# Antibody Fv design against a cupin domain-containing protein

Target sequence: MENKLCCLNLNDMACIPMLPGAKARFIHSKNMSLVYWDFEAGAGMTEHTHPHEQILNLLEGSFEMNVGGHTLRLEAGAVLVIPPHVPHSGKALTACRALDVFYPVREDFQNLQAEYELQVKGRG

Starting Fv, with heavy (HC) and light (LC) chains each numbered sequentially: VH: EVQLQQSGPELEKPGASVKISCMASGYTSKYYLINWVKQSNGKSLEWIGNIYLEFGTTRYNQKFKDKATLTVDKSSSTAYMQLKSLTSEDSAVYYCARSLGGTGPGQKLDYWGQGTSVTVSS VL: DIVMTQSPATLSVTPGDRVSLSCRASQSIVFFLHWYQQKSHESPRLLIKYASTSVIPSRFSGSGSGSDFTLSINSVEPEDVGVYYCQNSLQLPLTFGSGTKLEIK

Predicted structure:
Amino acid sequence: MENKLCCLNLNDMACIPMLPGAKARFIHSKNMSLVYWDFEAGAGMTEHTHPHEQILNLLEGSFEMNVGGHTLRLEAGAVLVIPPHVPHSGKALTACRALDVFYPVREDFQNLQAEYELQVKGRG
Amino acid sequence: EVQLQQSGPELEKPGASVKISCMASGYTSKYYLINWVKQSNGKSLEWIGNIYLEFGTTRYNQKFKDKATLTVDKSSSTAYMQLKSLTSEDSAVYYCARSLGGTGPGQKLDYWGQGTSVTVSS
Amino acid sequence: DIVMTQSPATLSVTPGDRVSLSCRASQSIVFFLHWYQQKSHESPRLLIKYASTSVIPSRFSGSGSGSDFTLSINSVEPEDVGVYYCQNSLQLPLTFGSGTKLEIK
Repeated sequence: MENKLCCLNLNDMACIPMLPGAKARFIHSKNMSLVYWDFEAGAGMTEHTHPHEQILNLLEGSFEMNVGGHTLRLEAGAVLVIPPHVPHSGKALTACRALDVFYPVREDFQNLQAEYELQVKGRG
Repeated sequence: EVQLQQSGPELEKPGASVKISCMASGYTSKYYLINWVKQSNGKSLEWIGNIYLEFGTTRYNQKFKDKATLTVDKSSSTAYMQLKSLTSEDSAVYYCARSLGGTGPGQKLDYWGQGTSVTVSS
Repeated sequence: DIVMTQSPATLSVTPGDRVSLSCRASQSIVFFLHWYQQKSHESPRLLIKYASTSVIPSRFSGSGSGSDFTLSINSVEPEDVGVYYCQNSLQLPLTFGSGTKLEIK
């Protein structure tokens, strides 16, 4: 996305299925990516890494994180800063809503979003 | 245009080590990963691991963690894979291949090197 | 690890045939499935990304989601001879099927 004024409403956006039991909405500015997650209870993310700094905001529910060898139990209102390259995984203990903030922009998520939108519209 | 140029064929003795290279050109993001893939018997494909060309951070398939070591020389945009303690089971074609971003969902290998044949004499 | 199972192992066809290649994952991988084509003496090449998006000419199409996926060739040409691999990209390790060899009889 260019440096333009942009106003979006999450209610108008399609969710991208990212994992069994988890789906996401992606928003990108020039420099940052936001990911709004909806997790079913029991949905989990396997261990992964990325060079992007991440700030996880747990908005609803209870979520278990493994970050850099530490196990953390997060409740709604928790904010977790994950430095670049730190391995992390997680599991929703209940249904959860979360917001991930990334810097810099996740080009891989931009590409994935574009591909999924094409497939849903049947233009692919 | 992205290109991945691998080093030439290797013939080695059991117990030796070999280091093969993959020089990347034409990339537009510092978040590209170089992945290494083993092809055995001209067919079976196995992912060995990957490394960020810019950052040097690695992830390994557990099967290969004690066999392969991945490194990079950022200044020459070259990734390396060292295979140690070679046996006949290590005889294969090894590819480097590119992916983008994190190591989570969606890793596709969109560009591949030409392959490097490693032959370990019995 | 996610196990990818491809069938058939070999598919012998006549030019012009419409064919389908099957790939099954041992667990749901949503749509995080890619297909590669490898011709004789060549590197693999990305053919289909994200289950259904074609990277090269439209004779190839992909379908499926969850754990069952299909690669279709709507009219086989002699240059399509090679081995076709599916790949899990939901999580590490990245894993491949054993391949389907397509040949002309």

All structures and binding effects were computed rather than measured.

## CDR-H2, CDR-H3 and the light-chain contacts near target Pro20

Trial 1 was HC p.Tyr52Arg + LC p.Ser28Ala. The tyrosine had rested against target Pro51, and the serine had only grazed target Pro20. The variant was predicted to bind far less strongly than the parent sequence, the best design so far. No reliable pose emerged. Arginine may have been a poor substitute for an aromatic ring against proline, though neither mutation was tested alone.

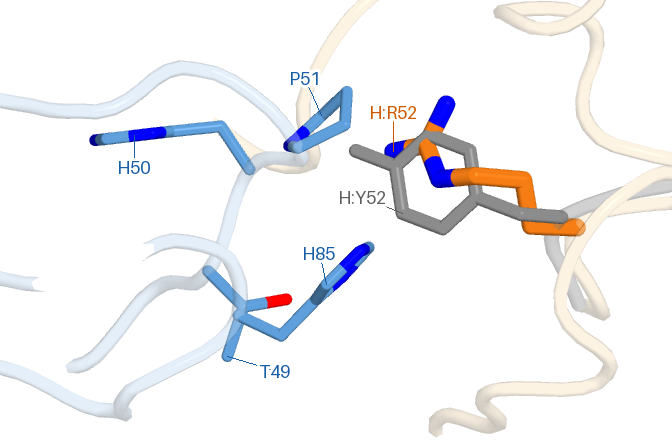
HC p.Tyr52Arg near target Pro51 and His85, with the old side chain gray, the new one orange and target residues blue. Here and below, any dashes link polar atoms that lie close in one sampled model; the text counts only contacts that most of the models share.

Trial 2 combined HC p.Gly104Ala + LC p.Val30Ile. The glycine had brushed target His48, while the valine lay against target Pro17, Leu19 and Pro20. Predicted affinity was lower than the parent's. HC Ala104 packed against target Asp108 and Phe109, with a backbone hydrogen bond to Asp108, and HC Thr103 shifted its bonding toward target Arg106 and Asp108. LC Ile30 lost target Pro20, and LC Phe31 and Tyr50 lost target Leu112. The added polar contacts apparently did not repay the lost hydrophobic packing.

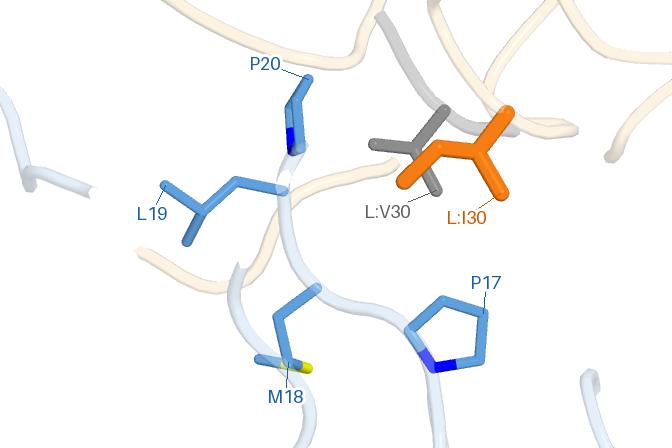
LC p.Val30Ile beside target Pro17, Met18, Leu19 and Pro20.

Trial 3 introduced HC p.Gly101Arg + LC p.Leu90Met. The glycine had just reached target Asp108, and the leucine had contacted target Leu19. The computed interface was far worse than the parent's, and its geometry was uncertain. Despite the nearby acidic residues, arginine may have been too bulky for this part of CDR-H3.

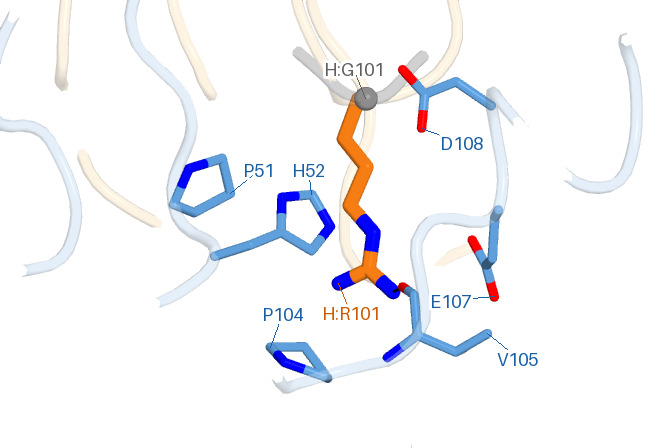
HC p.Gly101Arg near target His52, Glu107 and Asp108.

Trial 4 tested HC p.Gly102Ile + LC p.Leu90Val. The glycine backbone had hydrogen-bonded to target Asp108, and the leucine had met target Leu19. Binding was predicted to be far weaker than the parent's, with no dependable pose. Branched isoleucine could have restricted a backbone that needed glycine's freedom, while the shorter valine may have fallen short of target Leu19.

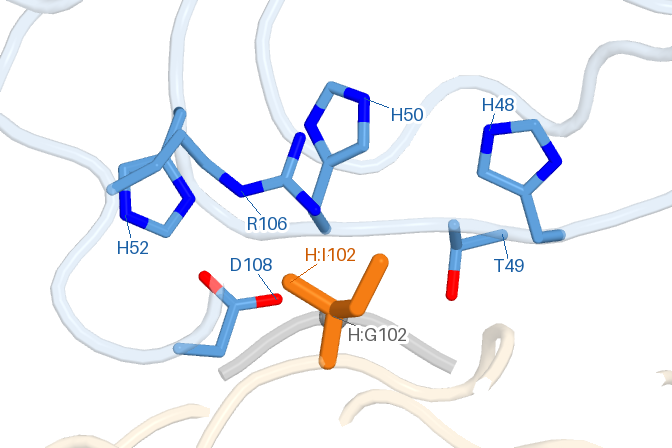
HC p.Gly102Ile among target Thr49, His50, Arg106 and Asp108.

## The heavy-chain periphery and the target's proline-bearing surfaces

Trial 5 made HC p.Thr58Ser + HC p.Gln107Met, at positions with no persistent target contact. Modelled affinity was higher than the parent's, and both mutations entered the parent sequence. Neither new residue touched the target steadily, and HC Pro105 lost its contact with target Met18. The contacts did not explain the gain, although an indirect effect on loop shape was possible.

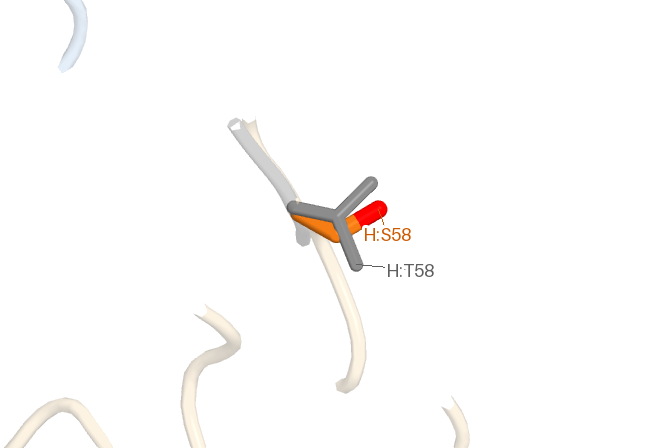
HC p.Thr58Ser, with no target residue near enough to be drawn.

Trial 6 paired HC p.Pro105Arg + LC p.Val30Glu. In the parent, the proline lay against target Met45 and the valine against target Pro17, Leu19 and Pro20. The interface was predicted to be far poorer, and the variant could not be placed with confidence. Both mutations put charges on nonpolar patches, where shedding water would probably have been costly.

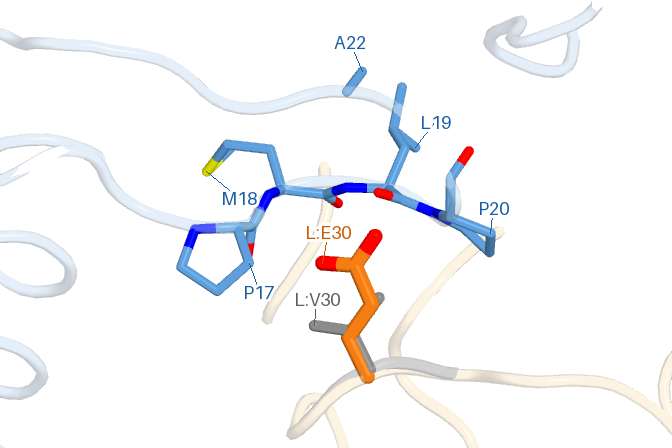
LC p.Val30Glu, laid onto the earlier design's pose, beside target Pro17, Leu19 and Pro20.

Trial 7 was HC p.Tyr31Met + LC p.Leu90Asp. The tyrosine had spanned target Pro51, His52 and Pro104, and the leucine had touched target Leu19. The variant was expected to bind far less strongly than the parent and gave no trustworthy pose. Losing a broad aromatic face and placing a carboxylate beside a leucine were both plausible causes.

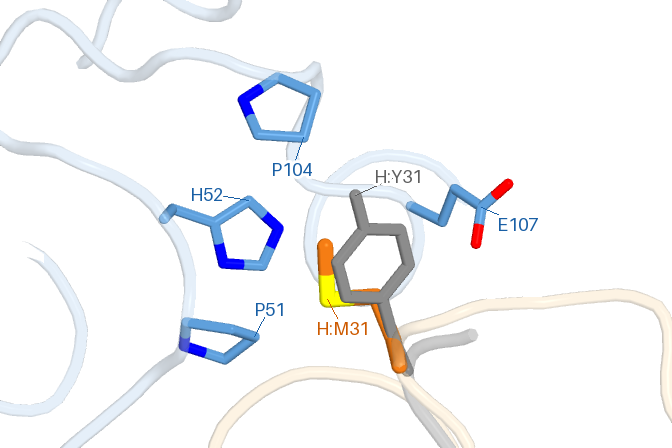
HC p.Tyr31Met near target Pro51, His52 and Pro104.

Trial 8 combined HC p.Tyr52His + HC p.Phe55Tyr. Both original rings had pressed on target Pro51, and the phenylalanine also on target His85. Predicted affinity fell far below the parent's, and the binding mode was unresolved. The smaller, more polar histidine may have covered the proline poorly, consistent with trial 1, or the added hydroxyl may have lacked a partner.

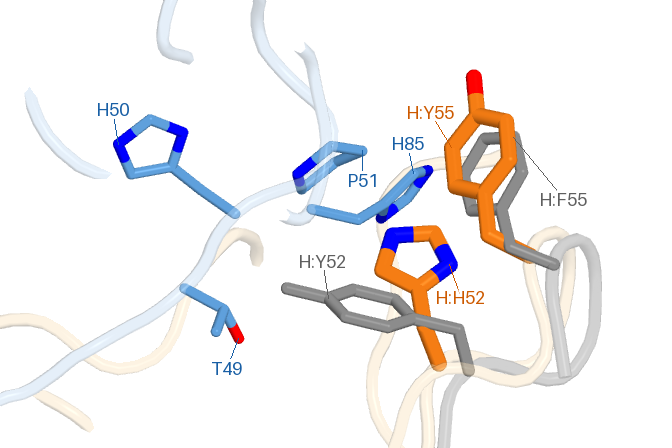
HC p.Tyr52His + HC p.Phe55Tyr near target Pro51 and His85.

## CDR-L2 at target Gln119, with heavy-chain neighbors of the interface

Trial 9 changed only LC p.Ser52Lys, where the serine had hydrogen-bonded to target Gln119. The computed interface was better than the parent's, and the mutation was carried forward. Lysine packed against the same glutamine in place of the hydrogen bond. Its long aliphatic stem probably offered more useful contact with this helix than a small hydroxyl, which water could readily replace.

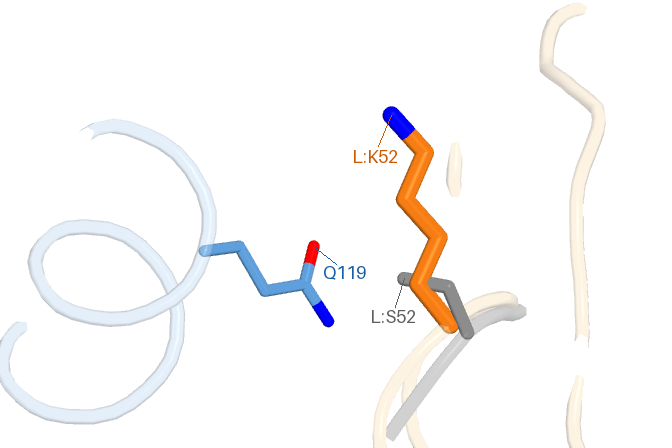
LC p.Ser52Lys beside target Gln119.

Trial 10 tested HC p.Thr57Ser + LC p.Lys52Ser. The threonine had both packed against and hydrogen-bonded to target His85, and the lysine had leaned on target Gln119. Binding was predicted to be far weaker than the parent's. Each serine made a hydrogen bond to the same partner, but neither kept the packing. The reversion undid trial 9, and losing the threonine methyl probably added to the cost.

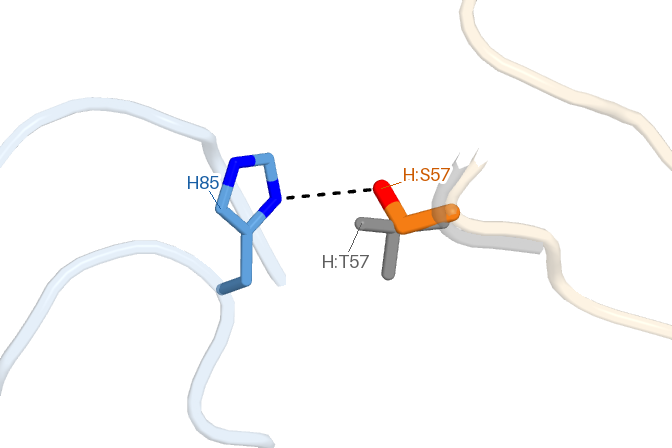
HC p.Thr57Ser beside target His85.

Trial 11 introduced HC p.Lys108Tyr + LC p.Lys52Ser. The HC lysine had no lasting target contact, whereas the LC lysine had rested on target Gln119. Modelled affinity was far lower than the parent's, with no convincing pose. Since earlier designs had docked with LC Ser52, the tyrosine may have disturbed CDR-H3 indirectly.

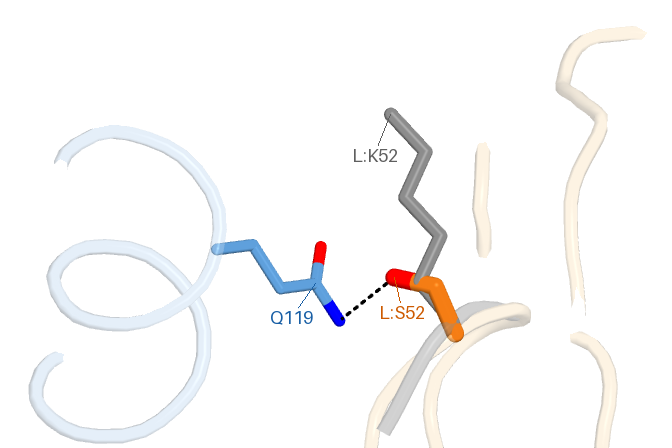
LC p.Lys52Ser beside target Gln119.

## Contacts at target His85, Asp108 and Leu19

Trial 12 made HC p.Phe55Trp + HC p.Leu100Tyr. The phenylalanine had covered target Pro51 and His85, and the leucine had contacted target Glu107. The interface was predicted to be better than the parent's, and both mutations were kept. HC Trp55 retained both partners, and HC Tyr52 now also reached target His85. HC Tyr100 packed against target Glu107 and Asp108 and hydrogen-bonded to Glu107, while HC Ser29 lost its bond to that glutamate. The larger rings probably filled the interface better, but their contributions were not separated.

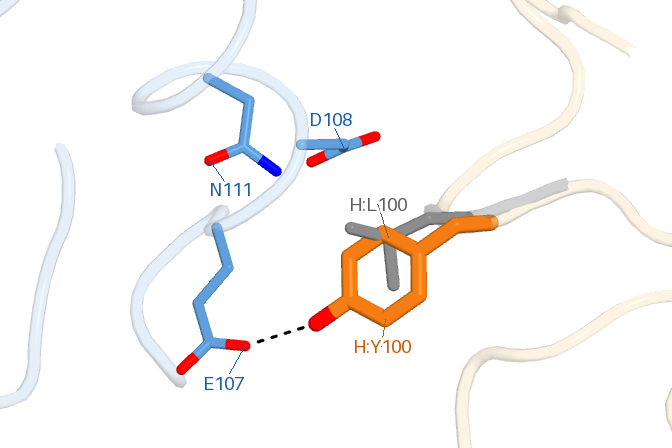
HC p.Leu100Tyr near target Glu107, Asp108 and Asn111.

Trial 13 was HC p.Gly102Arg alone, replacing the glycine whose backbone bonded to target Asp108. The variant was predicted to bind far less strongly than the parent. Arginine formed a salt bridge with target Asp108 and touched target Phe109, but sat close to the like charge of target Arg106. HC Thr103 lost two hydrogen bonds to target Thr49, and HC Pro105 left target Met45. Together with trial 4, this suggested that bulk here displaced the loop, outweighing the salt bridge.

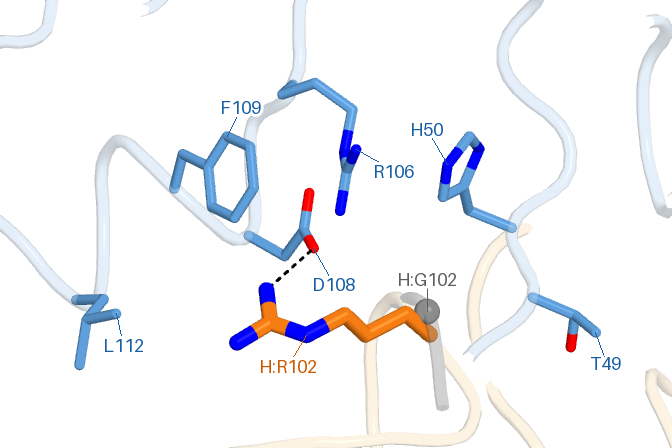
HC p.Gly102Arg among target Thr49, Arg106, Asp108 and Phe109.

Trial 14 combined LC p.Val30Met + LC p.Leu90Tyr. Both original residues had packed against target Leu19 and Pro20, and the valine also against target Pro17. Predicted affinity was far lower than the parent's. The tyrosine kept both contacts, while the methionine exchanged target Pro20 for Met18. LC Ser28 lost target Pro20, LC Phe31 lost target Pro17, and HC Pro105 lost target Met45. The larger side chains may have pushed their neighbors away.

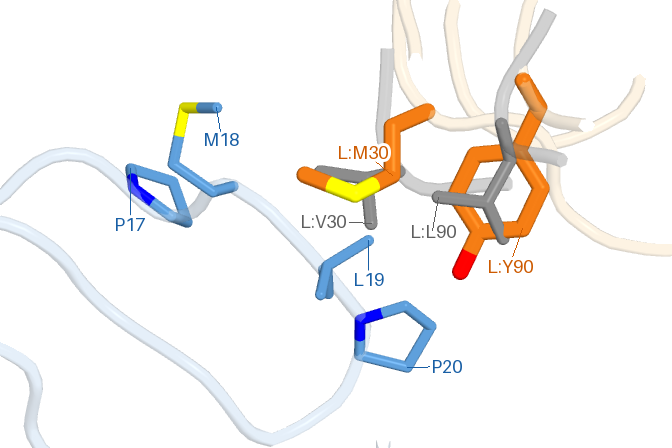
LC p.Val30Met + LC p.Leu90Tyr beside target Pro17, Met18, Leu19 and Pro20.

## The interface as a whole

The best design came from trial 12 and carried HC p.Phe55Trp + HC p.Thr58Ser + HC p.Leu100Tyr + HC p.Gln107Met + LC p.Ser52Lys. It was predicted to bind far better than the starting Fv, with a confidently modelled interface.

Final sequence: VH: EVQLQQSGPELEKPGASVKISCMASGYTSKYYLINWVKQSNGKSLEWIGNIYLEWGTSRYNQKFKDKATLTVDKSSSTAYMQLKSLTSEDSAVYYCARSYGGTGPGMKLDYWGQGTSVTVSS VL: DIVMTQSPATLSVTPGDRVSLSCRASQSIVFFLHWYQQKSHESPRLLIKYAKTSVIPSRFSGSGSGSDFTLSINSVEPEDVGVYYCQNSLQLPLTFGSGTKLEIK

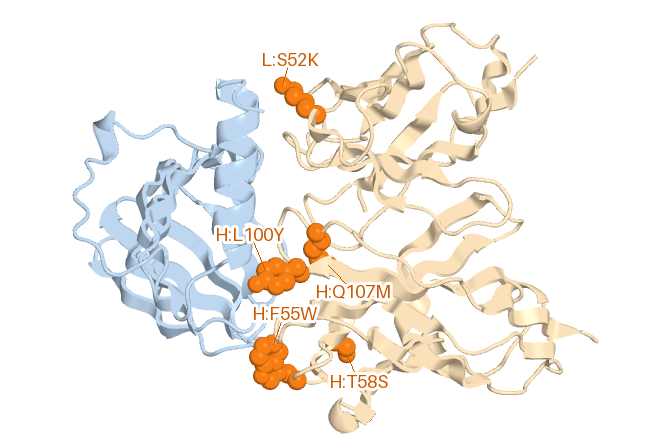
The final complex, with the target pale blue, the binder pale orange and side chains that differ from the start as orange spheres.

The predictions favored aromatic rings at HC 31, 52 and 55 around target Pro51, His52 and His85, supported by HC Thr57 and the salt bridge from HC Arg59 to target Glu47. At target Glu107 and Asp108, they favored HC Tyr100 followed by glycines, with HC Thr103 bonded to target Thr49 and HC Pro105 on target Met45.

On the light chain, they favored moderately sized hydrophobic residues, LC Val30 and Leu90, on the target's Pro17–Pro20 stretch. The target helix was held by LC Phe31, Phe32 and Tyr50 at Leu112, LC Lys49 at Glu115, and LC Lys52 and Thr53 at Gln119.

The predictions disfavored enlarging the CDR-H3 glycines, placing charges on nonpolar patches, crowding target Leu19 and Pro20, and giving up packing while keeping only a hydrogen bond. Most of these lessons came from paired mutations, so the evidence was most direct for lysine at LC 52 and against arginine at HC 102.